# Designing a nanobody against a bacterial HPr protein

The binder covers a surface with two characters on its target, a bacterial HPr family phosphocarrier protein. One part is a helical patch of oily methionine and leucine side chains. Beside it, a strand and a loop offer hydrogen-bonding groups.

Target sequence: MSKIEKDIVVMNKKGLHARPAVLFVQMADKFDVAVTIAKGEEQINGKSIMALLMLGAQYKTPLRVTIDGEDAQRAADAIEEFFAKQEEDLTP

Starting nanobody: QVQLVESGGGLVQAGGSLRLSCAASGYTFGDYNMGWYRQAPGKERELVAGISVSGSSTYYADSVKGRFTISRDNAKNTVYLQMNSLKPEDTAVYYCAAEREIYSYGPYWGQGTQVTVSS

Modelled complex:
Amino acid sequence: MSKIEKDIVVMNKKGLHARPAVLFVQMADKFDVAVTIAKGEEQINGKSIMALLMLGAQYKTPLRVTIDGEDAQRAADAIEEFFAKQEEDLTP
Amino acid sequence: QVQLVESGGGLVQAGGSLRLSCAASGYTFGDYNMGWYRQAPGKERELVAGISVSGSSTYYADSVKGRFTISRDNAKNTVYLQMNSLKPEDTAVYYCAAEREIYSYGPYWGQGTQVTVSS
Repeated sequence: MSKIEKDIVVMNKKGLHARPAVLFVQMADKFDVAVTIAKGEEQINGKSIMALLMLGAQYKTPLRVTIDGEDAQRAADAIEEFFAKQEEDLTP
Repeated sequence: QVQLVESGGGLVQAGGSLRLSCAASGYTFGDYNMGWYRQAPGKERELVAGISVSGSSTYYADSVKGRFTISRDNAKNTVYLQMNSLKPEDTAVYYCAAEREIYSYGPYWGQGTQVTVSS
């Protein structure tokens, strides 16, 4: 079992609003991992669009992401890349 | 397993109000974040409003902020969407959704209720 923790900063200037949240979940679902995202002490399921949107992660928000599963490194790489992009650079 | 039944939809003139209700059944209502989605013809389903397990956190789409209010009554296993100042652009089928806070792949869905706003 592989468990990876990453400190990530939201670099999308529009934050994690509806479109990036949908794209994030679509990307994360490609990997057989559990994804947990923490903003401060608030912790949510990273594969839940409802939870992502309620988390309210705006530009420059620091997040701690925990990825747990057999595909953890590939998922961690994809997640890190996702959060480094602007809205217009996000693709399905 | 959670079962969700929406009610309160209908036809209303622009500027009017509707209150949607979603009755949930199952032993785990208190474990679920609740939300209202909508889908207009030819468009993708979008989250309109969400409310956390405790009710302390909410989300609203920009298009409905200030006009829609989500609330929940855990004693009645019911979530509500108060929709004020309705616009024709709000016309859609509205779906209630329930999702566990941790380790869930997607929401349980209701059957949907039609909201039609005439100009």

All structures and outcomes here are computed predictions, plausible but untested by experiment. Numbering is sequential along each chain, and residues belong to the binder unless marked as the target's. Each trial mutates the best design so far, called the reference.

## Trial 1: S52→A and Y59→D

Problem: In CDR2, S52 grazes target M54 and Y59 rests against target L53. Do S52→A and Y59→D give better predicted affinity than the reference has?

Solution: No, far poorer, with no reliable binding pose. A carboxylate probably suits the oily leucine badly.

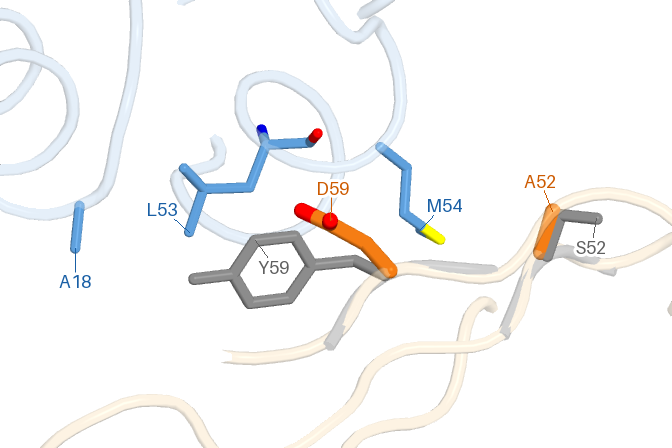
Y59→D and S52→A overlaid on the reference pose near target L53 and M54, with old side chains gray, new ones orange and target residues blue. Throughout, dashed lines are the polar contacts of just the one model drawn; only those that persist from model to model count as bonds in the text.

## Trial 2: Y105→T and P107→Q

Problem: In CDR3, Y105 brushes target K47, while P107 has no lasting contact. Is the Y105→T, P107→Q variant predicted to bind more strongly or more weakly?

Solution: Neither, it is about on par. T105 makes no stable contact and Q107 only skims target M50, suggesting peripheral positions. The reference stays.

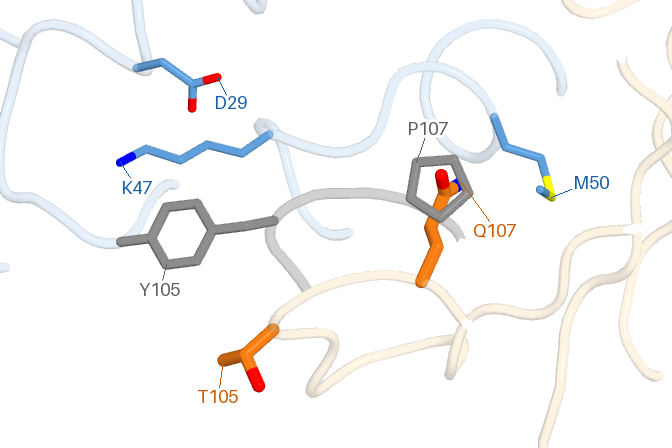
P107→Q and Y105→T with target D29, K47 and M50.

## Trial 3: G50→D and Y59→R

Problem: In CDR2, G50 lightly touches target M54 and Y59 lies on target L53. Do G50→D and Y59→R strengthen or weaken the modelled complex?

Solution: They weaken it greatly, leaving the pose uncertain. Burying charges against this nonpolar helix is probably costly.

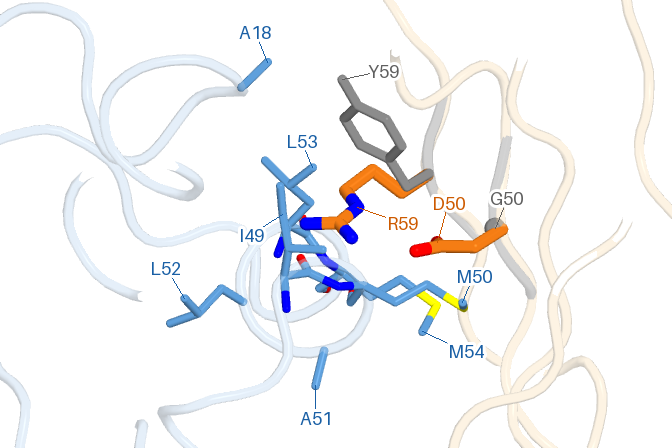
Y59→R and G50→D overlaid on the reference pose near target M50, L53 and M54.

## Trial 4: N33→I and I102→L

Problem: N33 in CDR1 sits against target M54, and I102 in CDR3 against target I44. Do N33→I and I102→L improve predicted affinity?

Solution: No, it is about equal, and neither is kept. I33 reaches target M50 as well as M54, and L102 still meets target I44. Extra hydrophobic contact need not bring a gain.

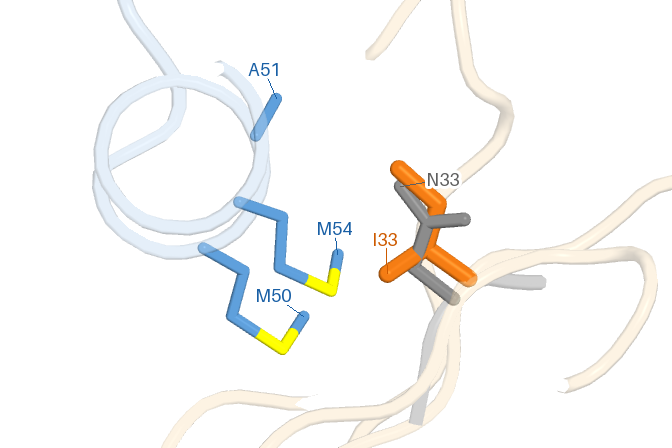
N33→I with target M50, A51 and M54.

## Trial 5: S52→L and Y59→F

Problem: S52 skims target M54 and Y59 leans on target L53. Is the S52→L, Y59→F variant a stronger or weaker predicted binder?

Solution: Much weaker, with no dependable pose. Leucine may crowd the helix, or the tyrosine hydroxyl may matter.

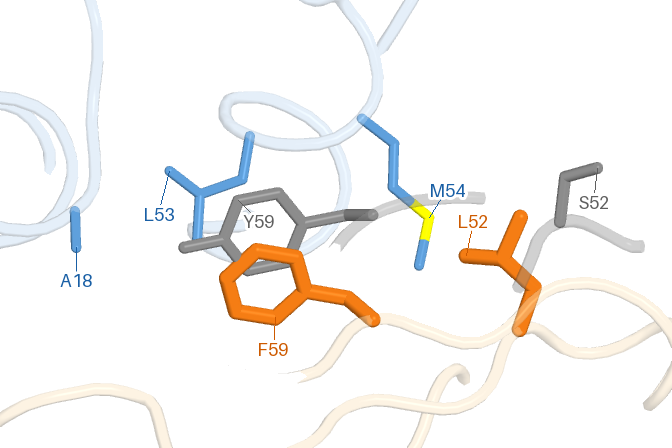
Y59→F and S52→L with target A18, L53 and M54.

## Trial 6: S57→P and P107→R

Problem: S57 in CDR2 grazes target E42 and M54, while P107 has no regular partner. Do S57→P and P107→R strengthen or weaken the predicted complex?

Solution: They weaken it, and the binder's placement becomes unclear. Moving prolines into or out of loops may change their shapes.

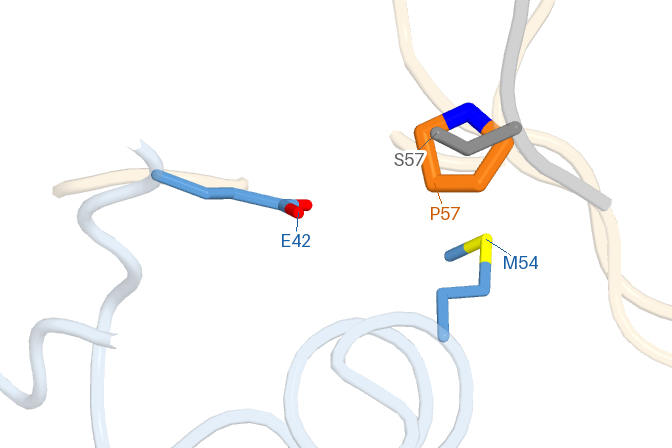
S57→P with target E42 and M54.

## Trial 7: S52→L and E99→D

Problem: S52 brushes target M54, and E99 in CDR3 hydrogen-bonds to target S48. Do S52→L and E99→D give better computed affinity?

Solution: No, poorer, without a settled pose. The shorter aspartate may not reach target S48, though leucine's bulk could also be responsible.

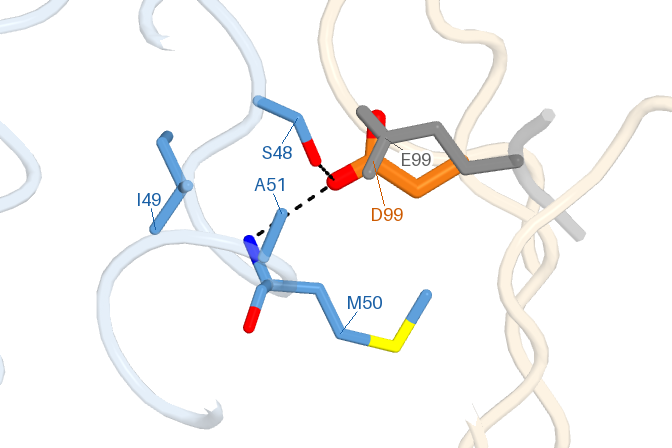
E99→D with target S48, I49 and M50.

## Trial 8: S57→K and I102→L

Problem: S57 lightly touches target E42 and M54, and I102 rests on target I44. Is the S57→K, I102→L variant expected to bind more strongly or more weakly?

Solution: More strongly, and it becomes the reference. K57 forms a salt bridge with target E42, despite the nearby positive charge of target K39. L102 lies against target Q43 and I44. The bridge plausibly helps, but neither mutation is tested alone.

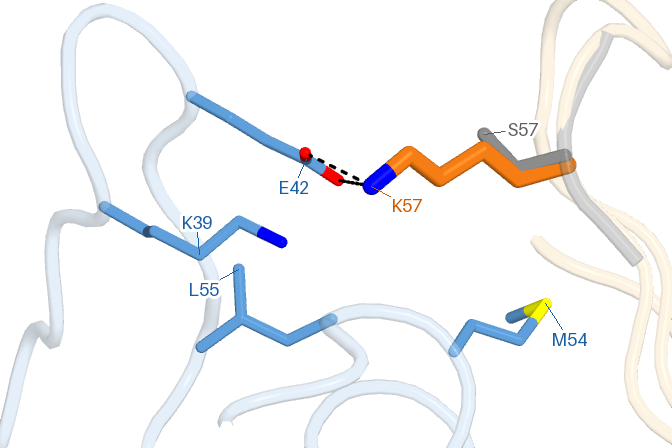
S57→K with target K39, E42 and M54.

## Trial 9: N33→P and K57→N

Problem: N33 contacts target M54 and K57 pairs with target E42. Do N33→P and K57→N strengthen or weaken the modelled complex?

Solution: They weaken it sharply, and no clear pose emerges. Asparagine cannot form the salt bridge, and proline may distort CDR1.

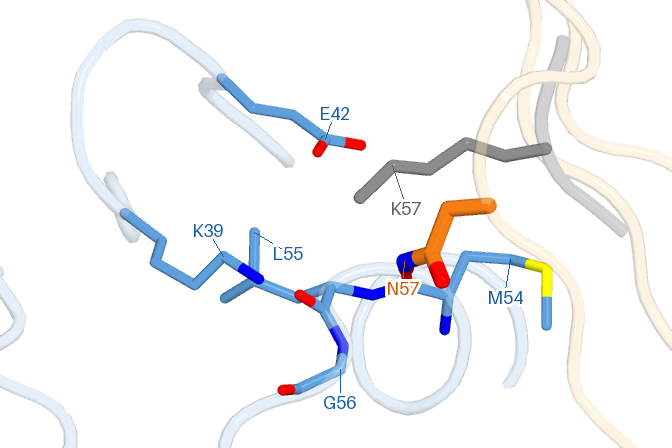
K57→N with target K39, E42 and M54.

## Trial 10: K57→S and L102→V

Problem: K57 bridges to target E42, and L102 covers target Q43 and I44. Do K57→S and L102→V improve predicted affinity?

Solution: No, it is poorer. S57 rests on target M54, and V102 only grazes target N45. Losing both the charge pair and the strand packing likely explains the drop.

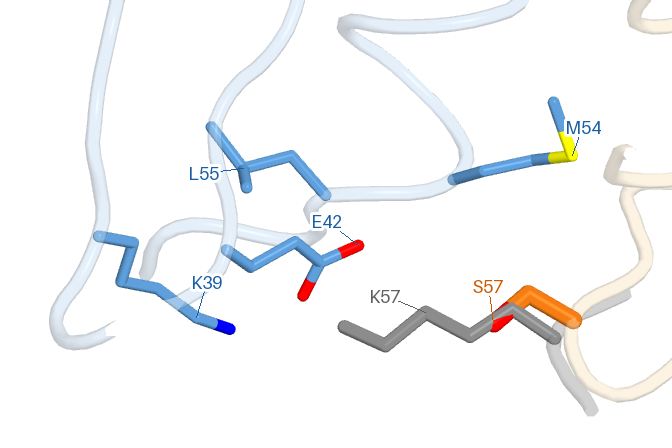
K57→S with target K39, E42 and M54.

## Trial 11: I51→V and Y59→M

Problem: In CDR2, I51 skims target M54 and Y59 presses on target L53. Is the I51→V, Y59→M variant a stronger or weaker predicted binder?

Solution: Weaker. V51 still skims target M54, and M59 lies against target L53 and M54, so the contacts do not explain the loss.

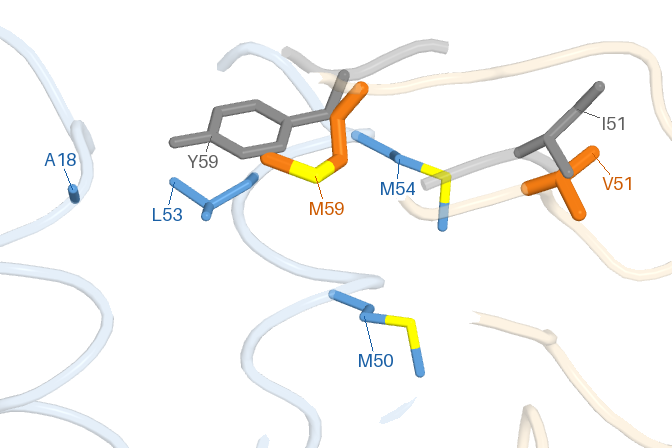
Y59→M and I51→V with target M50, L53 and M54.

## Trial 12: G35→I and E99→F

Problem: G35 in CDR1 brushes target M50, and E99 hydrogen-bonds to target S48. Do G35→I and E99→F strengthen or weaken the computed complex?

Solution: They weaken it greatly, leaving no trustworthy pose. Phenylalanine cannot make that hydrogen bond, and both larger side chains may crowd the interface.

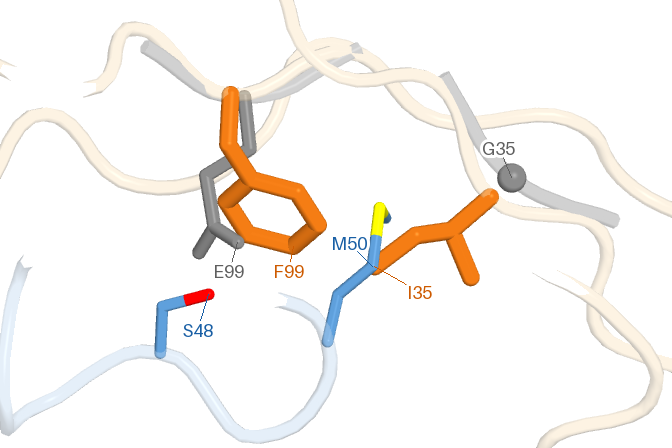
E99→F and G35→I overlaid on the reference pose near target S48 and M50.

## Trial 13: E101→S and Y105→R

Problem: In CDR3, E101 shares a backbone-to-backbone hydrogen bond with target N45, while Y105 now lacks a consistent contact. Do E101→S and Y105→R give better predicted affinity?

Solution: Yes, and both join the reference. S101 keeps the backbone bond, R105 finds no stable partner, and E99 loses its packing against target S48. These contacts leave the gain unexplained.

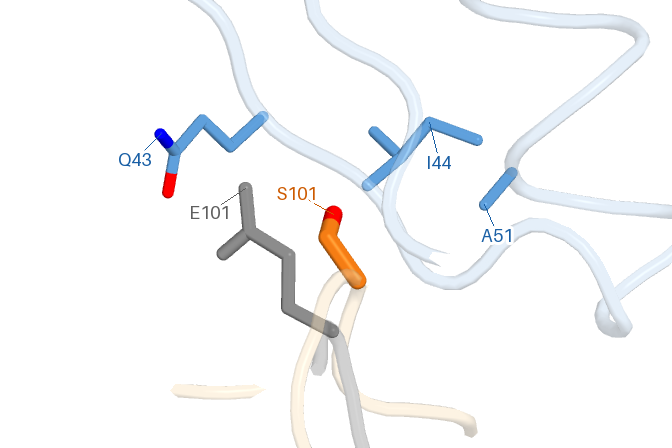
E101→S with target Q43, I44 and A51.

## Trial 14: N33→V and Y103→L

Problem: N33 leans on target M54, while Y103 in CDR3 currently has no lasting contact. Is the N33→V, Y103→L variant predicted to bind more strongly or more weakly?

Solution: Far more weakly. V33 contacts target M50 and M54. L103 gains a backbone hydrogen bond to target N45 while S104 loses its own, perhaps reflecting an unfavorable shift of CDR3.

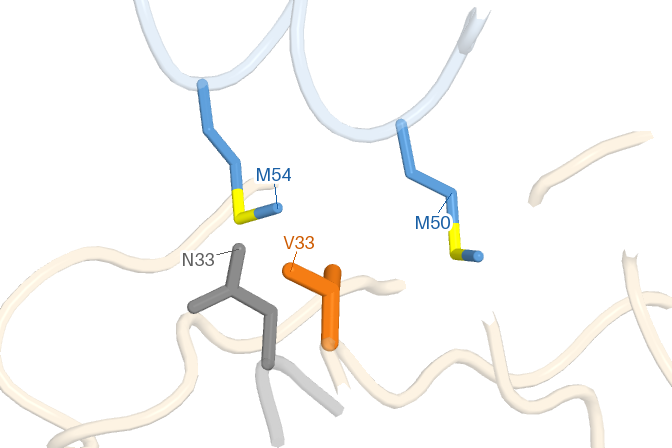
N33→V with target M50 and M54.

## Trial 15: G50→Y and Y59→S

Problem: G50 grazes target M54 and Y59 covers target L53. Do G50→Y and Y59→S strengthen or weaken the modelled complex?

Solution: They weaken it severely, and the pose is unresolved. A ring may not fit at position 50, while serine is probably too small to cover the leucine.

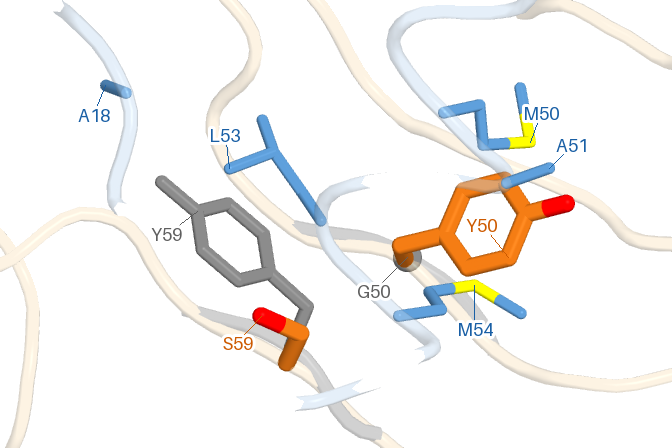
G50→Y and Y59→S overlaid on the reference pose near target M50, L53 and M54.

## Trial 16: Y59→N and L102→I

Problem: Y59 rests on target L53, and L102 on target Q43 and I44. Do Y59→N and L102→I improve computed affinity?

Solution: No, it is far poorer, with no reliable pose. The starting design accommodates I102, so the small, polar N59 is the likelier cause.

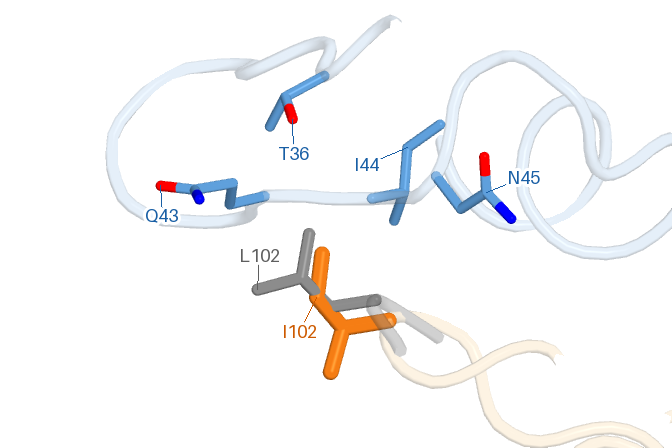
L102→I with target Q43, I44 and N45.

## Trial 17: G50→D and Y59→T

Problem: G50 skims target M54 and Y59 meets target L53. Is the G50→D, Y59→T variant a stronger or weaker predicted binder?

Solution: Much weaker, and its placement is uncertain. Adding charge while removing the ring probably spoils the match to the oily helix.

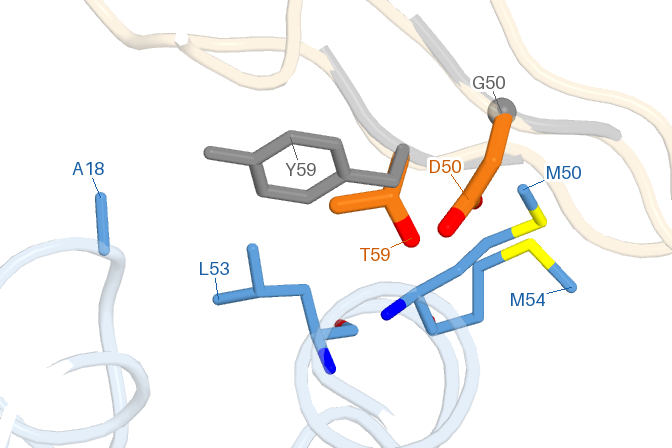
Y59→T and G50→D overlaid on the reference pose near target M50, L53 and M54.

## Trial 18: R100→H and G106→P

Problem: Neither R100 nor G106 in CDR3 consistently touches the target. Do R100→H and G106→P strengthen or weaken the predicted complex?

Solution: They strengthen it greatly, and both are kept. H100 makes a backbone hydrogen bond to target N45. P106 has no stable contact but may stiffen the loop favorably.

Elsewhere, S52 and K57 settle against target M54, E99 regains its packing against target S48, and K57 is no longer close to target K39. Framework Y37 loses its packing against target M50, and S104 its backbone bond to target N45. Such scattered changes suggest that the binder reseats itself.

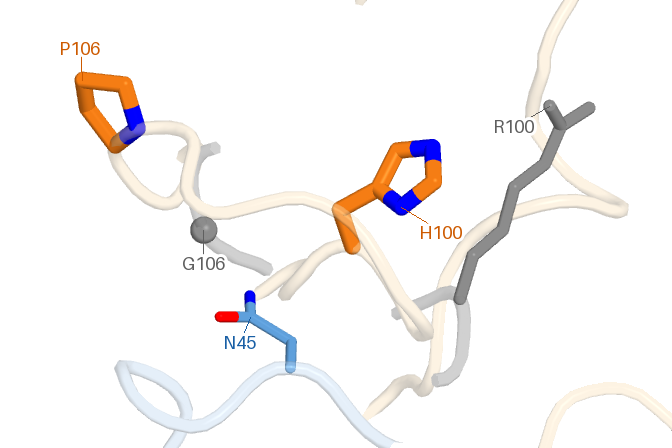
R100→H and G106→P with target N45.

## What this target wants from a binder

The best design comes from trial 18 and is predicted to bind far better than the start. It carries S57→K, R100→H, E101→S, I102→L, Y105→R and G106→P.

Final sequence: QVQLVESGGGLVQAGGSLRLSCAASGYTFGDYNMGWYRQAPGKERELVAGISVSGSKTYYADSVKGRFTISRDNAKNTVYLQMNSLKPEDTAVYYCAAEHSLYSRPPYWGQGTQVTVSS

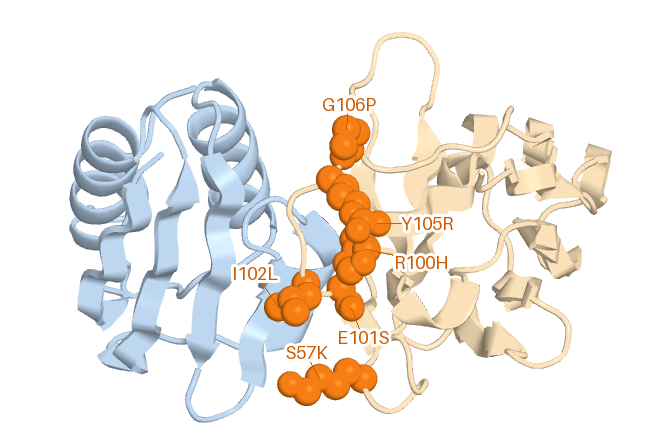
The final complex, with the target pale blue, the binder pale orange and side chains that differ from the start as orange spheres.

On the helical patch, the predictions favor tyrosine at 59 against target L53, framework L47 against target M50, and compact N33 and S52 against target M54. Nearby, they favor lysine at 57 to pair with target E42, and glutamate at 99 to hydrogen-bond with target S48 and the backbone of target I49 and M50.

Along the strand, CDR3 shape appears central. H100, S101 and Y103 make backbone hydrogen bonds to target N45, while leucine at 102 covers target Q43 and I44. S104 hydrogen-bonds to target V35 and N45, and proline at 106 may steady the arrangement.

The predictions disfavor replacing Y59, E99 or K57, adding bulk at G35, G50 or S52, and placing charge against the oily patch. Because every trial pairs two mutations, each single-position preference remains an inference.